# Mutating an antibody Fv against a non-heme iron oxygenase ferredoxin subunit

Target, the ferredoxin subunit from Candidatus Bathyarchaeota archaeon (residues unprefixed): MDAGVSLESGLIRVADTSEIAVGKTKKVTAGDIEVLVANVDGNFYALDSLCTHYGGDLSEGKLEGNILTCPIHGAKFDVTNGNVVSPPTEPLDRPEIENLPTYPLKIENHGIFIKIL

Starting Fv (heavy chain H: and light chain L:, each numbered sequentially): VH: EVQLQESGPSLVKPSQTLSLTCSVTGDSVKRGIWSWIRKFPGNKLEYMGYIGRKDKTYYHPSLKSRISITRDTSKNQYYLQLNSVTTEDTATYYCARGVLTYWGQGTSVTVSS VL: DIVLTQSPATLSVTPGDSVSLSCRASQSVSNLLHWYQQKSHESPRLLIKYASKLNSGIPSRFSGSGSGTDFTLSINSVETEDFGMYFCQQFDRPPFTFGGGTKLEIK

Computed backbone of the complex, before any changes:
Amino acid sequence: MDAGVSLESGLIRVADTSEIAVGKTKKVTAGDIEVLVANVDGNFYALDSLCTHYGGDLSEGKLEGNILTCPIHGAKFDVTNGNVVSPPTEPLDRPEIENLPTYPLKIENHGIFIKIL
Amino acid sequence: EVQLQESGPSLVKPSQTLSLTCSVTGDSVKRGIWSWIRKFPGNKLEYMGYIGRKDKTYYHPSLKSRISITRDTSKNQYYLQLNSVTTEDTATYYCARGVLTYWGQGTSVTVSS
Amino acid sequence: DIVLTQSPATLSVTPGDSVSLSCRASQSVSNLLHWYQQKSHESPRLLIKYASKLNSGIPSRFSGSGSGTDFTLSINSVETEDFGMYFCQQFDRPPFTFGGGTKLEIK
């Protein structure tokens, strides 16, 4: 498999759609970054793999519907747009929580492609 | 896979500034949280601080007056500066990502005349 | 600051023994505690995440338990490669702190 090479600038093949079941996530490498791909009812979304609070690994979090919960301090994100829907419950000295960056994603011939720019 | 590697001097004189570089591959330093930790002689570990999104930093209170953590996203590196070092700053220094899942190999720094 | 107290400071065992290492926190850290192994001249190696979740690639003879203030790392049937230092580390709130470590050594 010629992973990571695409004819379109910045488009990188990261997985096959069959690798990520409905309601599941998979951490993948796209170029020089780690990205989380989520399957929500057959629709795929790509986000940063690290929680914007303390950098918890979101691939170890719980996805319920379209809501992903960080395993560290419980921040919740809508994976369809990256928005924070519930802040972490943690004390004052933590970094301010922010929306997760998202990445454009394209499905082509059962391949999942992500644009990194 | 995320890899981190520390570089910098192994010997620094008292009162000078210790400057270390962490070079990162497999992820971008412009997102996430990037930490510095040190291990003193006697196996005591100290979390020194981090740089996170929008260049927000956190520093251990005991170091706050003399520590600076910065980054250069074009080089995919982040840095530690520790001013006015004394022999008590002799330690192995580690860079690490996130909740310390990935660590660099460590670099030994001695502060001595 | 949250103080993590590890005991014992040193544990001398024969390969094949089963052991438990203790980490006690001065305040509740819920399950936000990691366990690390560090052998001589190596970086810390993450063993257990969130008090009880085995990290990828770590042998199943390692396990973790506890929540709140009392945590245990267990090693069933210690192997010669397991000797070294073990640290607990909390990430409930800054400053993130480490325990003083337990040295596991051959008897």

All structures were modeled, and every effect on binding is a prediction rather than a measurement.

## Trial 1: L:P95A

Under L:P95A, predicted affinity for the target went up, and the variant became the working design. Neither proline nor alanine held a lasting contact with the target, and the backbone hydrogen bond from L:F91 to H73 disappeared. The contacts did not explain the gain, though removing proline may have relaxed CDR-L3.

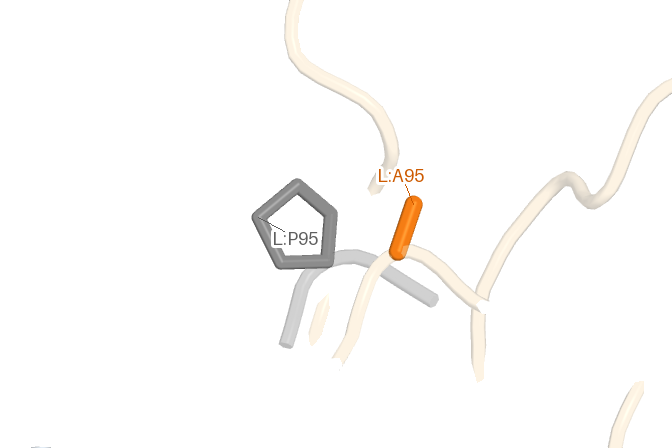
L:P95A, with the old side chain gray and the new one orange; target residues, blue in close-ups, are too distant to appear. In every panel, a dashed line is a polar contact in that particular model; a bond that most other predictions lack is treated as absent in the text.

## Trial 2: H:D27L and L:F96D

In the H:D27L, L:F96D variant, predicted recognition improved over the working design, and both mutations were kept. In CDR-H1, an aspartate close to the like-charged E34 gave way to a leucine lying against I33 and E34. L:D96 retained the phenylalanine's contact with Y54, adding a hydrogen bond to it and a salt bridge to R94. Better charge matching at either site could have helped.

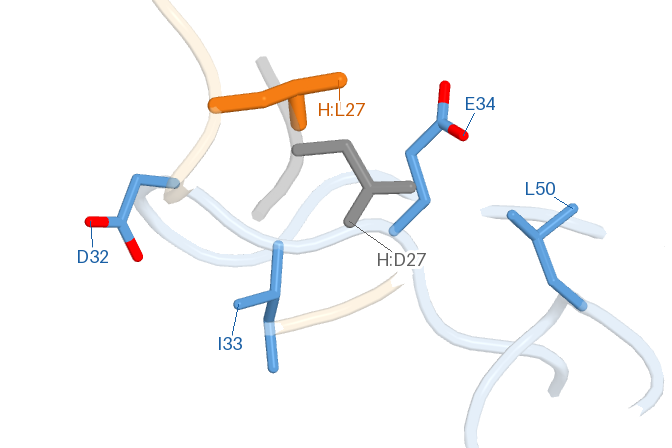
H:D27L beside target D32, I33, E34 and L50.

## Trial 3: H:I33F, L:D92Y and L:P94F

Together, H:I33F, L:D92Y and L:P94F made the Fv a better predicted binder, and all were carried forward. H:F33 extended the isoleucine's contact with Y54 and G55 to T52 and H53. L:Y92 kept its backbone hydrogen bond to H73 and gained a hydrogen bond to E90, while L:F94 reached Y54 as well as R94. The rings plausibly covered these target loops more fully, though their individual contributions were not separated.

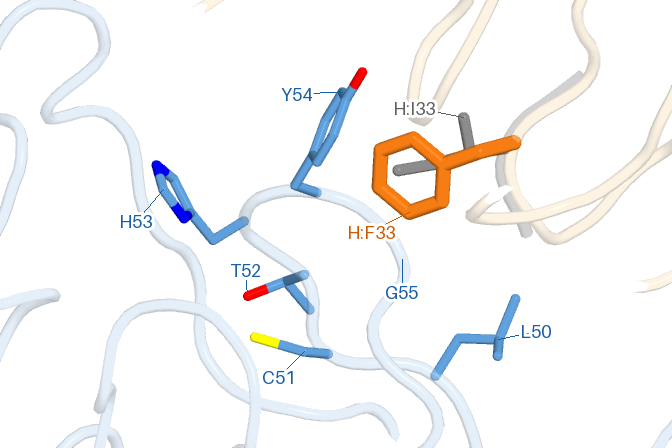
H:I33F beside the target stretch from L50 to G55.

## Trial 4: H:L27T and L:R93N

Upon H:L27T and L:R93N, the complex was predicted to form less readily, so the working design stood. Threonine hydrogen-bonded to the D32 backbone but gave up the leucine's hold on I33 and E34, and H:S28 let go of D32. In CDR-L3, asparagine still touched P91 but lacked the arginine's salt bridge to D93. Either loss could have been responsible.

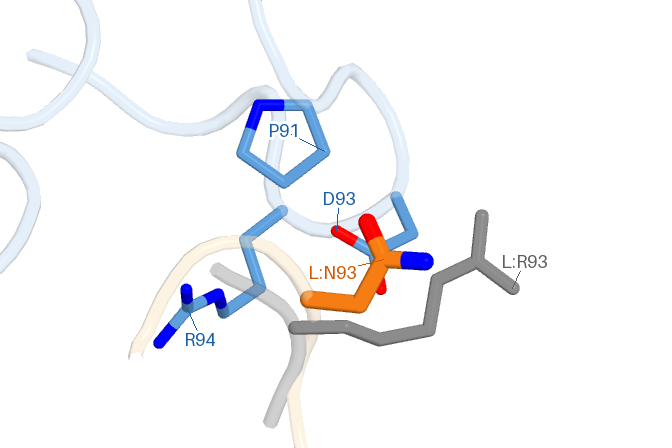
L:R93N near target P91, D93 and R94.

## Trial 5: H:R53Y and H:K56R

H:R53Y with H:K56R rendered the binder more potent in the prediction, and this became the working design. Tyrosine lost the arginine's salt bridge to E98 but lay against T52, E98 and P101. H:R56 supplied that bridge and contacted E96, where lysine had only grazed E98, and H:Y58 gained a hydrogen bond to E96. CDR-H2 thus appeared to engage this acidic loop more broadly.

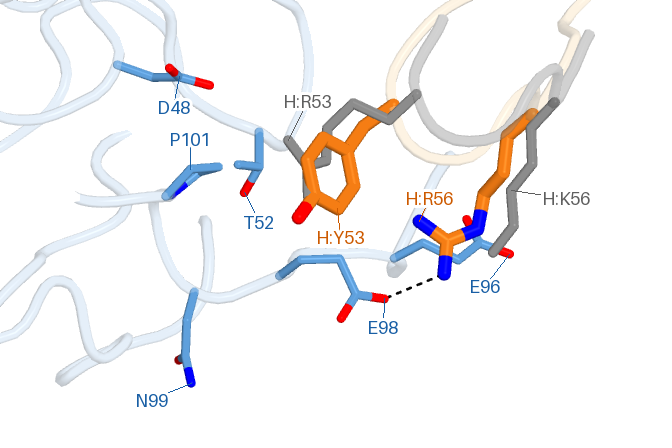
H:R53Y and H:K56R among target D48, T52, E96, E98 and P101.

## Trial 6: H:L27G

With H:L27G, the modeled complex seemed more loosely bound, and leucine was retained. Glycine lost the contacts with I33 and E34 and merely brushed D32, while H:Y102 lost its hydrogen bond to E34. Made alone, this mutation showed that the leucine mattered, probably by covering the target strand, although glycine's flexibility could also have unsettled CDR-H1.

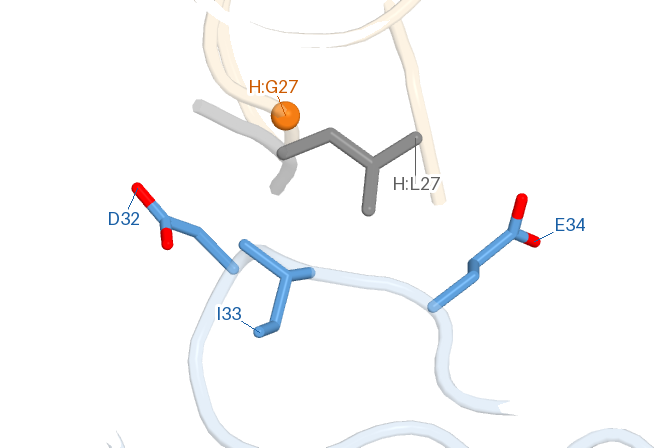
H:L27G beside target D32, I33 and E34.

## Trial 7: L:L32I

Under L:L32I, predicted affinity held about steady, and the mutation was not adopted. Both side chains rested against I72, suggesting that this hydrophobic contact in CDR-L1 tolerated either branching pattern.

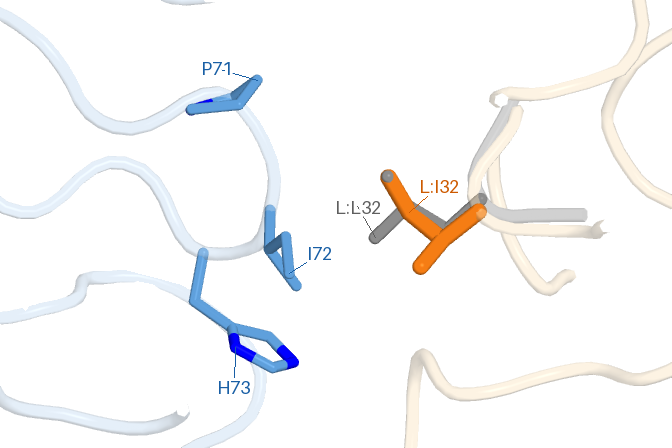
L:L32I beside target P71, I72 and H73.

## Trial 8: H:K30R and H:Y102S

In the H:K30R, H:Y102S variant, predicted recognition roughly equaled that of the working design, which stayed unchanged. Arginine formed a salt bridge to D32 where lysine had no lasting contact, while serine lost the tyrosine's hydrogen bond to E34. The effects may have canceled, or both may have been small.

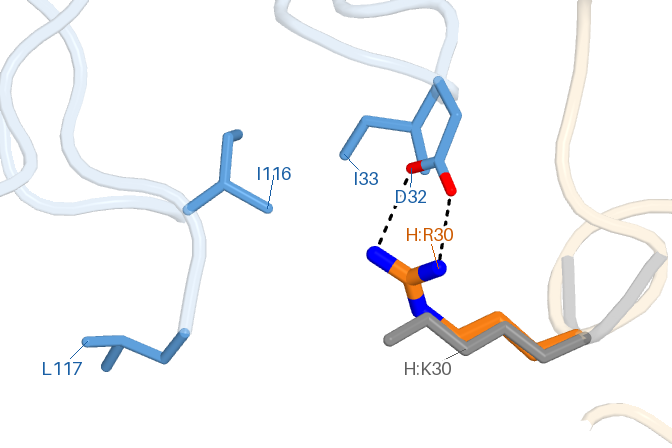
H:K30R near target D32, I33, I116 and L117.

## Trial 9: H:V29I and H:Y50D

H:V29I and H:Y50D made the Fv a better predicted binder, and both entered the working design. Neither residue at H:29 engaged the target. At H:50 in CDR-H2, aspartate traded the tyrosine's contact with Y54 and hydrogen bond to R94 for a salt bridge with R94. That pairing was the more visible explanation, but an internal effect of isoleucine could not be excluded.

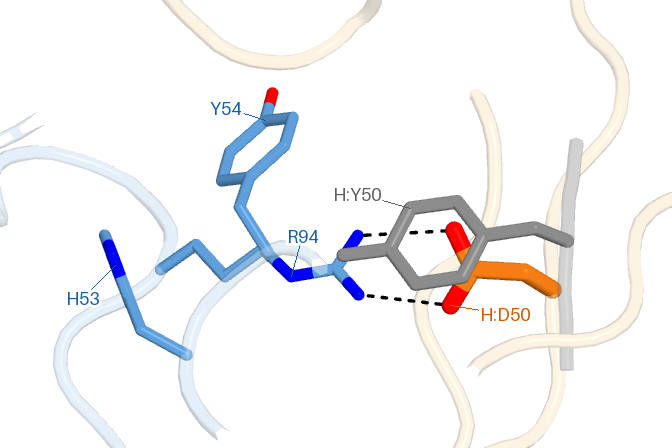
H:Y50D near target H53, Y54 and R94.

## Trial 10: H:F33K and L:F91H

Upon H:F33K and L:F91H, the complex was predicted to form less readily, and both were dropped. Of the phenylalanine's broad contact along T52 to G55, lysine kept only Y54, and it brought positive charge close to R94. L:H91 touched Y54 and I72 but lost the backbone hydrogen bond to H73. Reduced coverage and repulsion were both plausible causes.

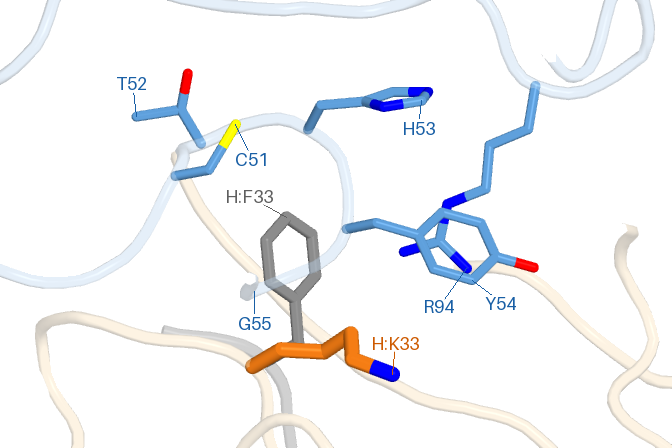
H:F33K beside target C51 to G55 and R94.

## Trial 11: H:Y53D and L:D96S

H:Y53D with L:D96S rendered the binder less potent in the prediction, leaving the working design in place. Aspartate scarcely reached T52, whereas tyrosine had lain against T52 and E98, and its charge probably suited this acidic neighborhood poorly. Serine lost the hydrogen bond from L:D96 to Y54, and L:Y92 lost its backbone bond to H73.

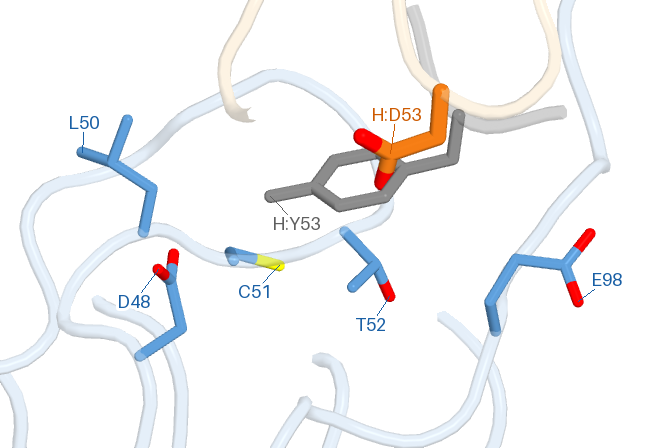
H:Y53D near target D48, L50, T52 and E98.

## Trial 12: H:L27M, H:V99L and L:L32F

With H:L27M, H:V99L and L:L32F, the modeled complex seemed far more loosely bound, and none was kept. Methionine touched E34 but missed I33. H:L99 in CDR-H3 exchanged G55 for Y54, and both it and L:F32 still met I72. L:Y50 lost its hydrogen bond to E60. Larger side chains may have crowded I72, but the contacts did not fully explain so large a drop.

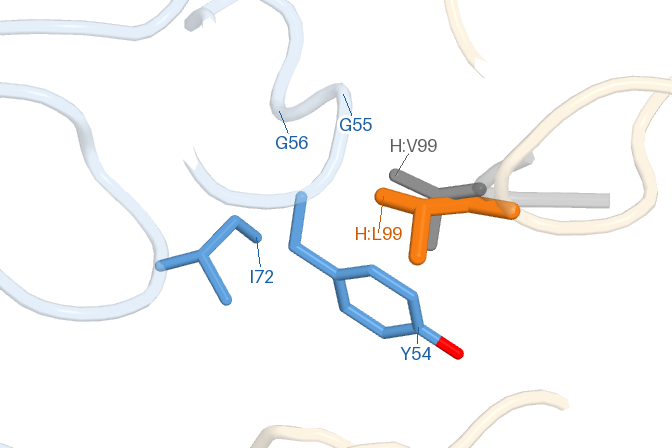
H:V99L beside target Y54, G55, G56 and I72.

## Trial 13: H:R97K and L:Y50W

Under H:R97K and L:Y50W, predicted affinity went down sharply, and the pair was set aside. The CDR-H3 arginine had formed a salt bridge with E34 and leaned on L50; the shorter lysine only skimmed them. In CDR-L2, tryptophan preserved the hydrogen bond to E60 and the P71 contact, and reached I72. The missing bridge was the likelier cause, although tryptophan's bulk was not tested alone.

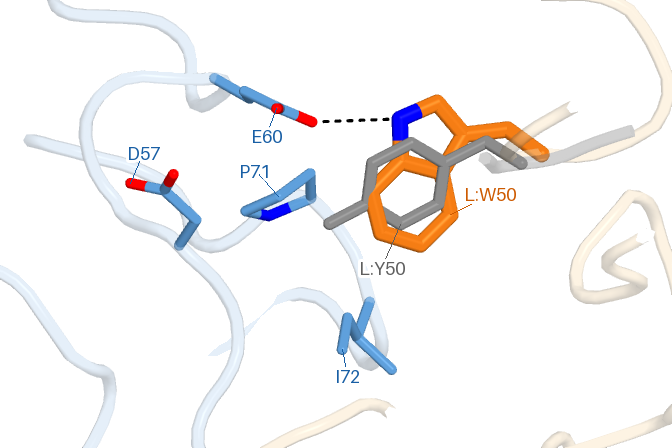
L:Y50W near target D57, E60, P71 and I72.

## Trial 14: H:R56Y and L:F91W

In the H:R56Y, L:F91W variant, predicted recognition was poorer than in the working design, which was retained. Tyrosine replaced the salt bridge to E98 with a hydrogen bond, and H:Y58 lost hold of E96. L:W91 kept the backbone bond to H73 but shifted from I72 to Y54. Losing the charge pair or the I72 contact could have accounted for the decline.

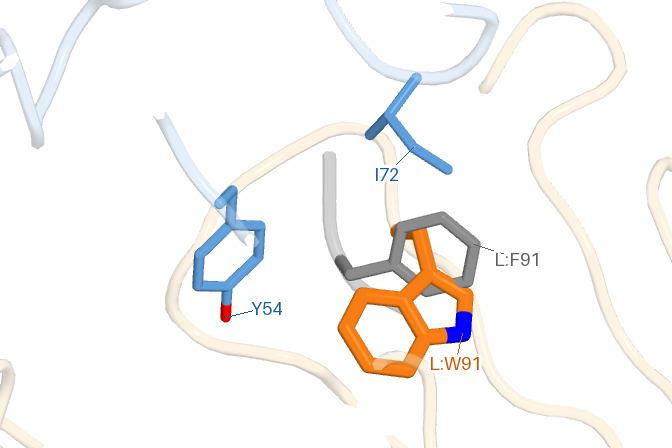
L:F91W beside target Y54 and I72.

## Trial 15: H:K54R and H:R56Q

H:K54R and H:R56Q made the Fv a worse predicted binder, and neither was carried forward. H:R54 reproduced the lysine's salt bridge to E98. Glutamine still touched E96 but could not replace the bridge from H:R56, and H:Y58 again lost its hydrogen bond to E96. Alongside trial 14, this suggested a preference for arginine at H:56.

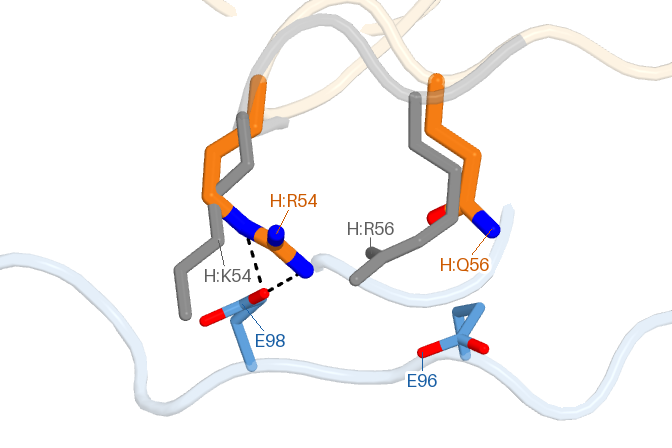
H:K54R and H:R56Q beside target E96 and E98.

## Trial 16: H:L27K and H:R31Y

Upon H:L27K and H:R31Y, the complex was predicted to form much less readily, and the working design remained. Lysine touched E34 without a salt bridge and lost I33. Tyrosine contacted D48 and P101 but gave up the arginine's bridge to D48, while H:R97 slipped off L50. CDR-H1 had apparently lost both a hydrophobic and a charged anchor.

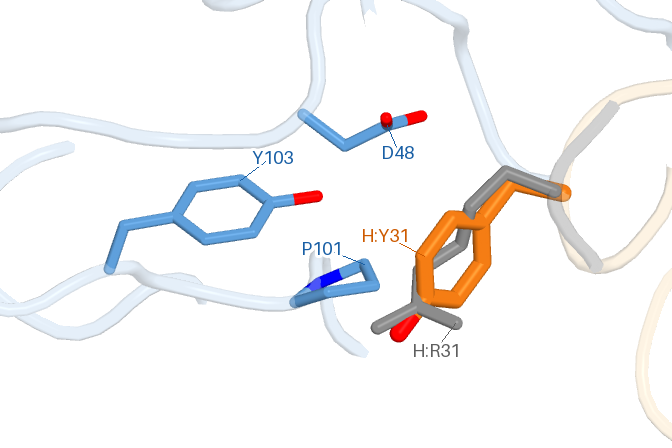
H:R31Y near target D48, P101 and Y103.

## The overall best design

The trial 9 design was the best, predicted to bind far better than the start and with a confidently modeled interface. It carried H:D27L, H:V29I, H:I33F, H:Y50D, H:R53Y, H:K56R, L:D92Y, L:P94F, L:P95A and L:F96D.

Final sequence: VH: EVQLQESGPSLVKPSQTLSLTCSVTGLSIKRGFWSWIRKFPGNKLEYMGDIGYKDRTYYHPSLKSRISITRDTSKNQYYLQLNSVTTEDTATYYCARGVLTYWGQGTSVTVSS VL: DIVLTQSPATLSVTPGDSVSLSCRASQSVSNLLHWYQQKSHESPRLLIKYASKLNSGIPSRFSGSGSGTDFTLSINSVETEDFGMYFCQQFYRFADTFGGGTKLEIK

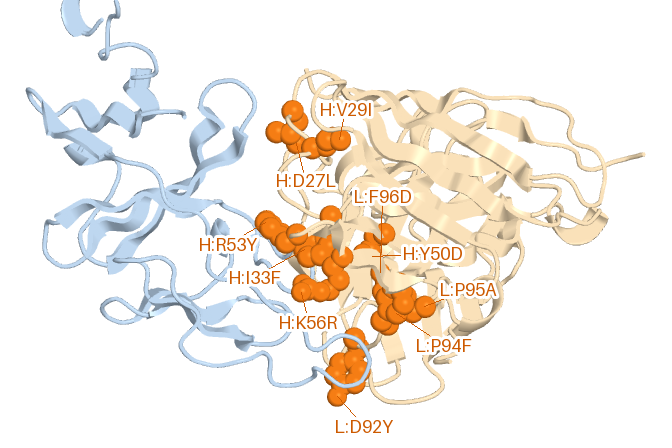
The final complex, with the target pale blue, the binder pale orange and the mutated side chains as orange spheres.

## What this target wants from a binder

The predictions favored aromatic cover over the T52 to G55 loop, from H:F33, H:Y53 and L:F94, with L:D96 hydrogen-bonding to Y54. Around I72 they favored H:V99, L:F91 and leucine or isoleucine at L:32. Against I33 they favored H:L27; every replacement lost that contact and belonged to a poorer design.

They also favored matched charges: H:R31 at D48, H:R97 at E34, H:K54 and H:R56 at E98, L:K49 and L:K53 at E60, and H:D50 at R94. Tyrosines at H:58, L:50 and L:92 added hydrogen bonds to E96, E60 and E90. Alanine was preferred to proline at L:95 despite making no lasting contact.

Changes to avoid, judging by the predictions, were positive charge at H:33 near R94, negative charge at H:53, extra bulk around I72, and replacing the arginines at H:31, H:56 or H:97, even with lysine at H:97. Most of these preferences came from combined mutations, so they remained inferences about the individual positions.